The target was a TetR family transcriptional regulator from Bacillales.

Target sequence: MARSKEFEINDVLDKAIHLFWEQGYEKTSMQNLVEHMGIHKRSMYDTFGDKHSLYLKALERCVNTTEEKLLKKVEEAPTIKGAIRKLLESSLEYEDMERKGCLVVNCATELALRDDLASNQVKRNFESTQAILVDLIQNGQASGELSTHPDAKTLAMVIFNLWIGIRVQARVVTDYAELYAMIDGALELLE

Starting minibinder: MTREEVLEFVEKVMKIGHELVEEIAEEIEENPEEFGGINPETVKNDLMAYLLRFKFRVQGIANQL

This is the structural model for those sequences.
Amino acid sequence: MARSKEFEINDVLDKAIHLFWEQGYEKTSMQNLVEHMGIHKRSMYDTFGDKHSLYLKALERCVNTTEEKLLKKVEEAPTIKGAIRKLLESSLEYEDMERKGCLVVNCATELALRDDLASNQVKRNFESTQAILVDLIQNGQASGELSTHPDAKTLAMVIFNLWIGIRVQARVVTDYAELYAMIDGALELLE
Amino acid sequence: MTREEVLEFVEKVMKIGHELVEEIAEEIEENPEEFGGINPETVKNDLMAYLLRFKFRVQGIANQL
């Protein structure tokens, strides 16, 4: 049954996401993946194809699951500053098995210059996030919640780059309180 | 319409939008070859992103009334 197989496929993809996130694309072998995902090698090739195809499917799943959560949190936020806070904090809400969101940023630095298919997925995610930020900030500027300086496109780029930077720092810092304090500071500057 | 009436109407529109997005994703999932094997979750998220941007743009207009 297609839905049952797809449901099982997503569990396996989440394991691949974790391994690719941890080791990167180049250092991860098909044997590493077979052992980590816990499926027969033939099943992996039959379902996902080669390592590159598996990686693209893992990346797509990572983008989709993290984007779904982000869109919901932004939509539910009662204020524009609250929506921007939820967006920035989304990079810190991977306490255990939700580090899948960082795979997109890792892909951008590892593969995007030499892999058009991976680059296209990263570009789509980045452009969608930026477009949401522009419209969100324009909304806040029109309501008077946010200052009209600088313009919404400029502010969106600043916030977007903070979003990227937080995802990078989250890999190396051990005290997330500093990152939450940076988010607080960034939101104060939007006033 | 008052600002509050516009915002309340937009919330009702968003509920309909959510339902339609789910219906589209289910149609793609049930007919993958007709849609070129596109991932229904990708389409769902793309549509939701545009729906959310629509909400923000309409709210922006209402805030200037």

All structures and binding effects described here were predicted by computation, and none was measured.

The first step combined A49L and L52Y in the binder's second helix, and the result was predicted to bind more weakly than the starting design. Leu49 packed against the target's Leu71, Ser128 and Ile132, which alanine had only grazed. Tyr52 gained a hydrogen bond to the target's Glu75 but lost leucine's contact with Val74, while the binder's His18 stopped hydrogen bonding to Glu75. Two larger side chains may have crowded this patch. The starting design remained the incumbent.

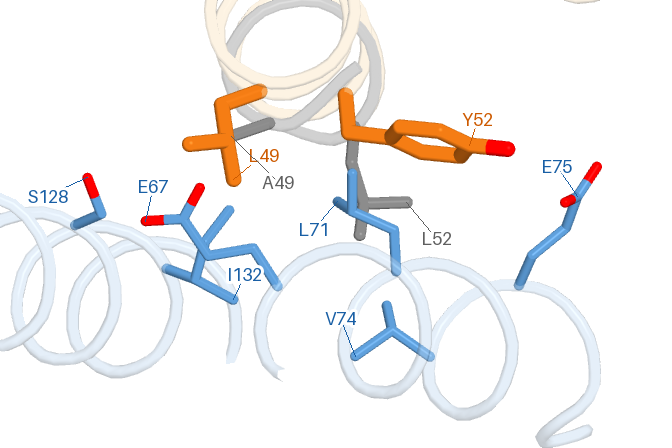
A49L and L52Y, with old side chains in gray, new ones in orange, and target residues including Leu71, Val74, Glu75 and Ile132 in blue. These views use one predicted model apiece and draw its polar contacts as dashes; the text follows the consensus of the predictions, so the two can differ.

R57Y with Q64E came next and was expected to reduce affinity greatly. The binder's Arg57 had formed a salt bridge with the target's Asp135, which tyrosine could not replace, while Gln64 had only brushed the target's Ala142. The variant could not be placed on the target with confidence, so its contacts were unknown. Both edits were dropped.

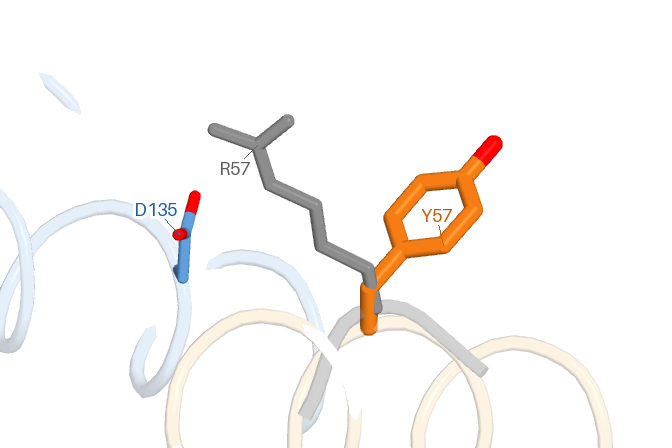
R57Y near the target's Asp135, with the variant laid onto the earlier design's pose.

A variant carrying E41D and L52M was predicted to bind worse and was set aside. Asp41 still packed on the target's Asn64 and avoided glutamate's close approach to the like-charged Glu68. Met52 touched the target's Leu71, Val74 and Glu75, just as leucine had. These contacts did not explain the decline.

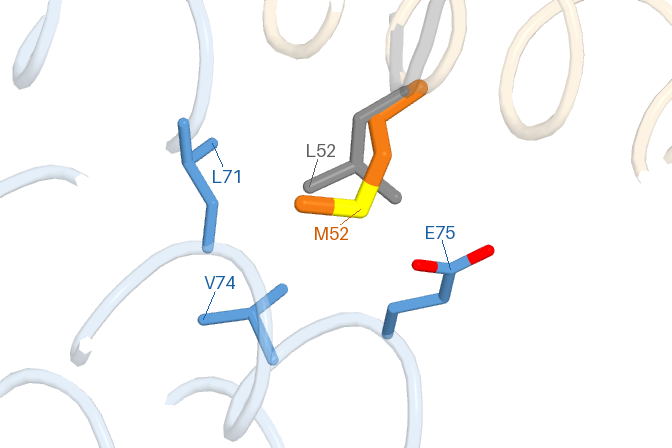
L52M beside the target's Leu71, Val74 and Glu75.

On its own, E41D left predicted affinity about the same and was not kept. The shorter acid again stayed on the target's Asn64 and clear of Glu68, so that repulsion apparently mattered little. This pointed to Met52, perhaps through its greater flexibility, as the liability in the previous step.

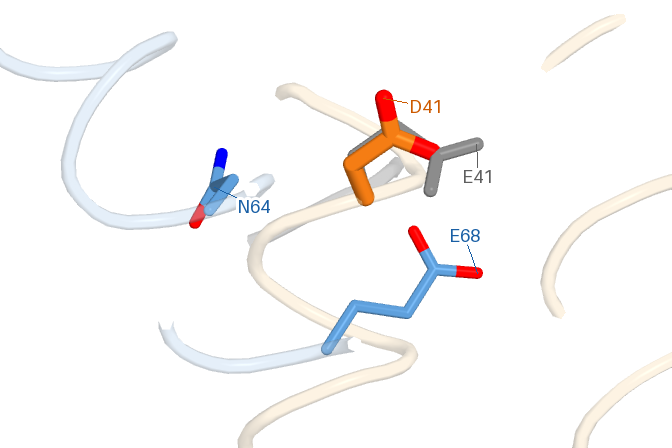
E41D beside the target's Asn64 and Glu68.

With F56T, the binder was predicted to bind about as tightly as before. Threonine gave up the ring's contact with the target's Val74, but still packed on Asp135 and Leu136, added packing on Asn139, and retained the backbone hydrogen bond to it. An aromatic ring seemed dispensable here. The incumbent stayed in place.

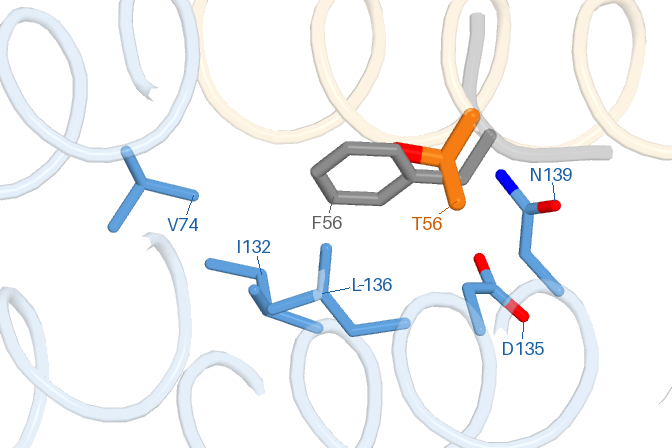
F56T among the target's Val74, Asp135, Leu136 and Asn139.

The pairing of A49V and G60A was expected to enhance affinity. Val49 packed on the target's Leu71 and Ile132, hydrophobic side chains that alanine had scarcely reached. Ala60, like glycine, only skimmed the target near Asn139 and Ala142, though it may have steadied the binder's helix. The edits' separate contributions were unknown, and both entered the new incumbent.

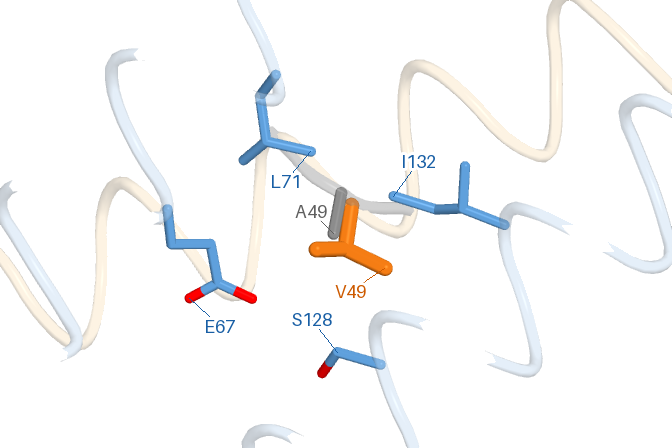
A49V facing the target's Glu67, Leu71, Ser128 and Ile132.

Reversing a charge with R53D gave a design predicted to bind more weakly. The binder's Arg53 had lain against the target's Ala131 and formed a salt bridge with Asp135. Aspartate lost those interactions and put a negative charge beside Asp135, probably turning attraction into repulsion. The salt bridge from the binder's Asp46 to the target's Arg124 also disappeared. Arg53 was retained.

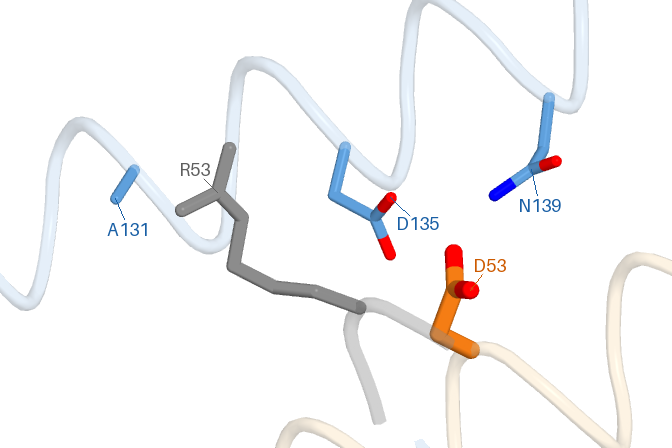
R53D near the target's Ala131, Asp135 and Asn139.

Together, K55R and F56S were expected to reduce affinity, and neither was adopted. Arg55 packed on the target's Glu75 and hydrogen bonded to its backbone, where the incumbent's lysine made little contact. Ser56, however, touched only the target's Asp135, losing Val74, Leu136 and the backbone hydrogen bond to Asn139. Serine was plausibly too small for the site, although the pairing left the cause uncertain.

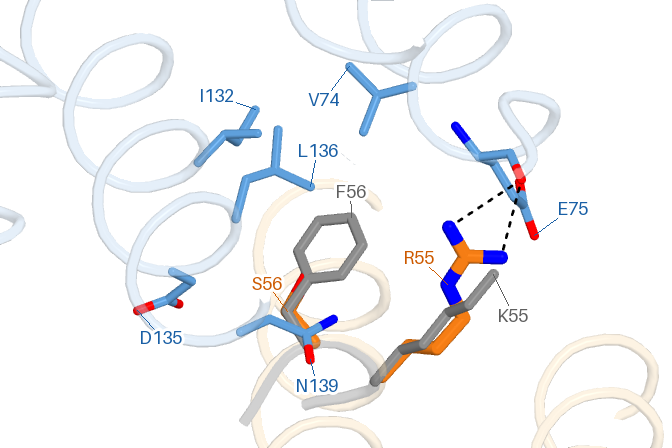
K55R and F56S with the target's Val74, Glu75, Asp135, Leu136 and Asn139.

F56L produced a binder predicted to bind more tightly, and it became the incumbent. Leucine left the target's Val74 but packed on Asp135, Leu136 and Asn139 and kept the backbone hydrogen bond. Elsewhere, the binder's Leu52 reached the target's Ile132, and its Asn45 gained a hydrogen bond to the target's Asn64. Threonine had made similar contacts at position 56, so leucine's advantage may have come from its larger nonpolar surface and its preference for helices.

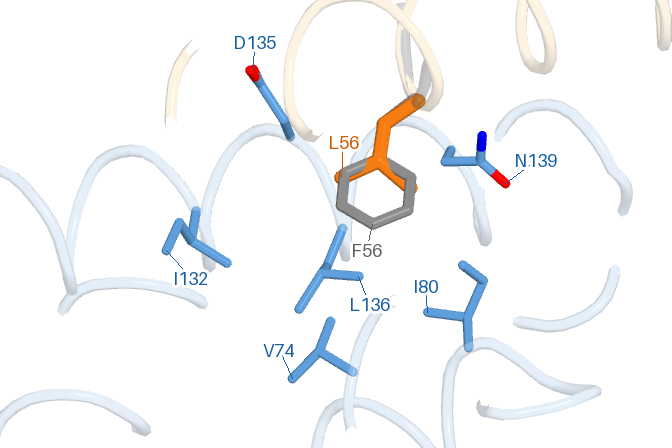
F56L among the target's Val74, Ile132, Asp135, Leu136 and Asn139.

Predicted affinity was essentially unchanged by V49T. Threonine, shaped like valine but bearing a hydroxyl, held on to the target's Ile132 and lost Leu71. The site appeared to tolerate some polarity in a small branched residue. Val49 stayed.

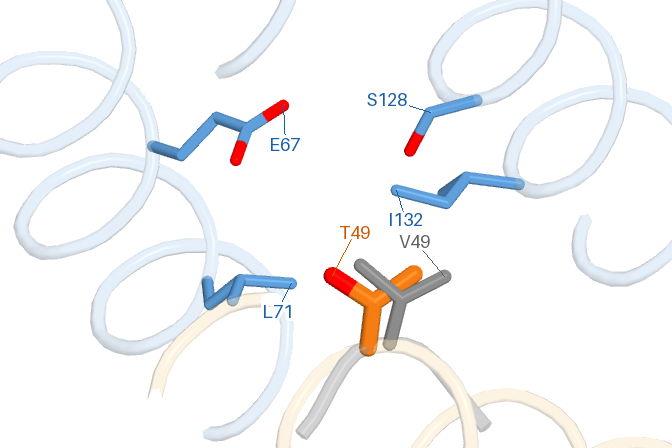
V49T near the target's Leu71 and Ile132.

The R57W variant was predicted to bind worse than the incumbent and was discarded. Arginine had packed against the target's Asp135 and paired with its charge, whereas tryptophan found no consistent contact with the target. Bulk was apparently no substitute for that salt bridge.

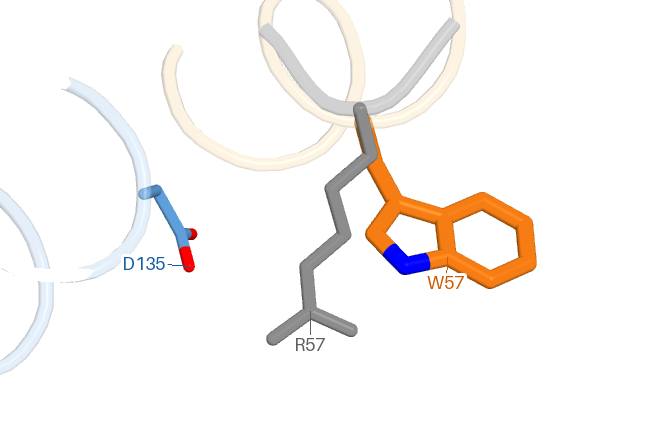
R57W near the target's Asp135.

Near the binder's C-terminus, N63H was expected to enhance affinity. Asparagine had rested on the target's Ser143, and histidine covered both Ser143 and Ala142. Its flat ring probably offered these small residues a broader packing surface. The incumbent now included His63.

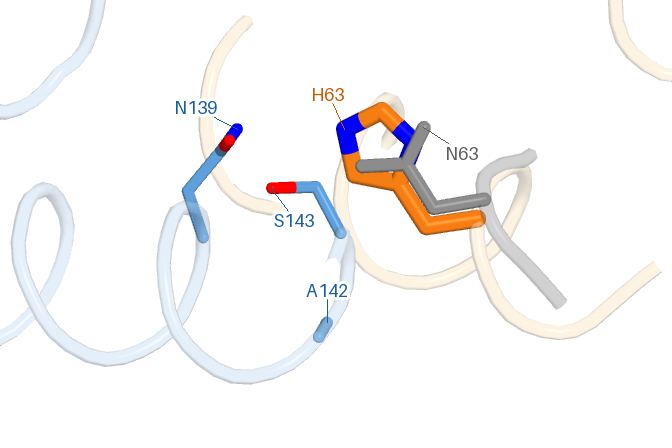
N63H beside the target's Asn139, Ala142 and Ser143.

R57G led to a design predicted to bind more weakly, so Arg57 was kept. Glycine lost the packing and salt bridge with the target's Asp135, and the binder's Lys55 also lost its salt bridge to the target's Glu75. Glycine can loosen a helix, but the missing positive charge was the likelier cause, since it was common to every replacement at this position.

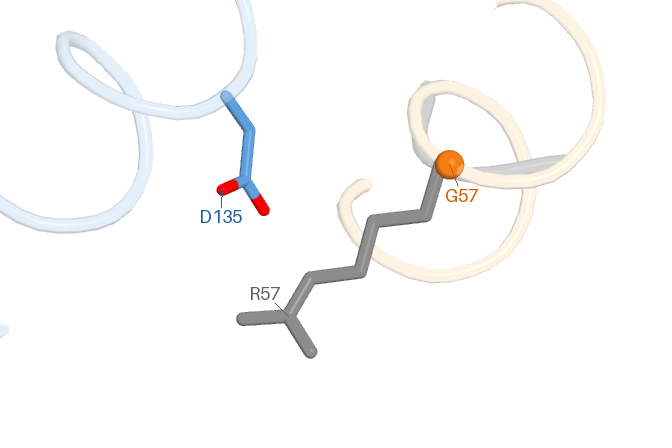
R57G near the target's Asp135.

Making L52V and L56F at once was expected to reduce affinity. Val52 touched the target's Leu71 in place of Val74 and Glu75, while Phe56 regained Val74. The binder also lost a hydrogen bond from Asn45 to the target's Asn64 and the salt bridge from Lys55 to Glu75. Undoing F56L probably contributed, and valine's share could not be separated. Both leucines remained.

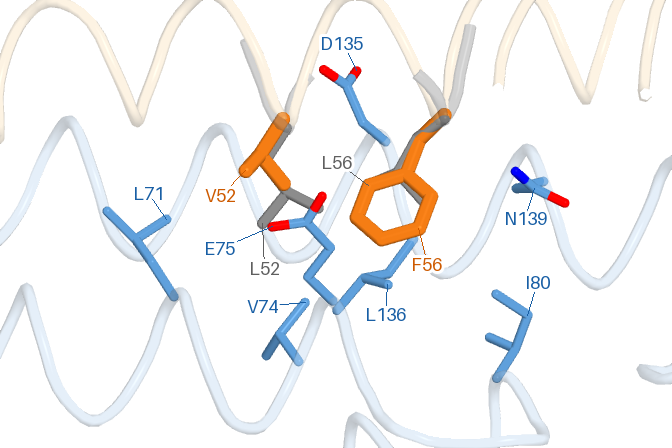
L52V and L56F with the target's Leu71, Val74, Glu75, Asp135 and Leu136.

For K44R, the prediction was that binding would be neither better nor worse. The binder's Lys44 had only grazed the target's Glu68, and arginine made no lasting contact, suggesting that this position lay at the margin of the interface. The edit was not kept.

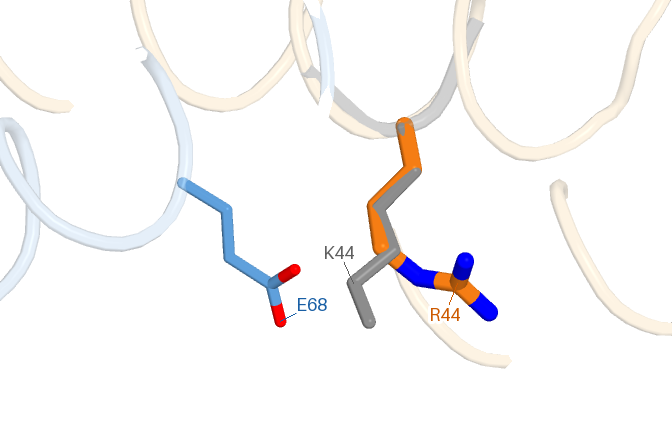
K44R near the target's Glu68.

The best design overall carried A49V, F56L, G60A and N63H. It was predicted to bind far more tightly than the starting design, with a confidently modelled interface.

Final sequence: MTREEVLEFVEKVMKIGHELVEEIAEEIEENPEEFGGINPETVKNDLMVYLLRFKLRVQAIAHQL

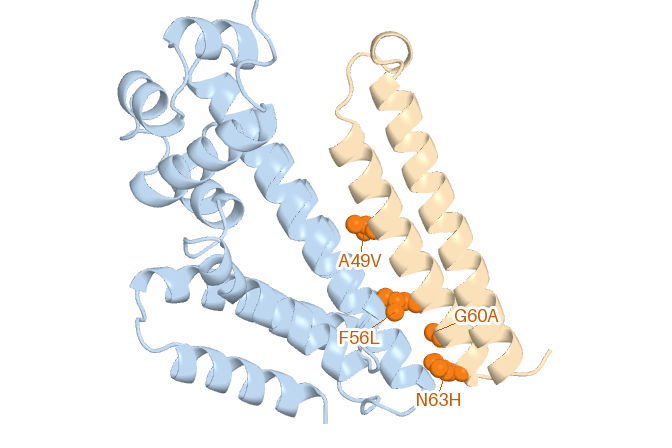
The final complex, with the target in pale blue, the binder in pale orange, and side chains that differ from the start as orange spheres.

The predictions favored a binder whose second helix presented arginines at positions 53 and 57 to the target's Asp135, alongside medium-sized nonpolar residues. These were valine at 49 against the target's Leu71 and Ile132 (threonine was tolerated), leucine at 52 against Val74 and Glu75, and leucine at 56 against Leu136. Histidine was preferred to asparagine at 63, over the target's Ala142 and Ser143. Polar contacts left unedited completed the modelled interface: the binder's Asn39, Thr42 and Asn45 met the target's Glu60 and Asn64, its Asp46 met Arg124, its His18 and Lys55 met Glu75, and its Gln59 met Asn139.

The predictions argued most clearly against removing either arginine or placing an acid beside the target's Asp135. Replacing the binder's Leu52 or shrinking position 56 to serine also looked unfavorable, though these were seen only in paired edits. Conservative swaps at binder positions 41 and 44 offered no predicted gain.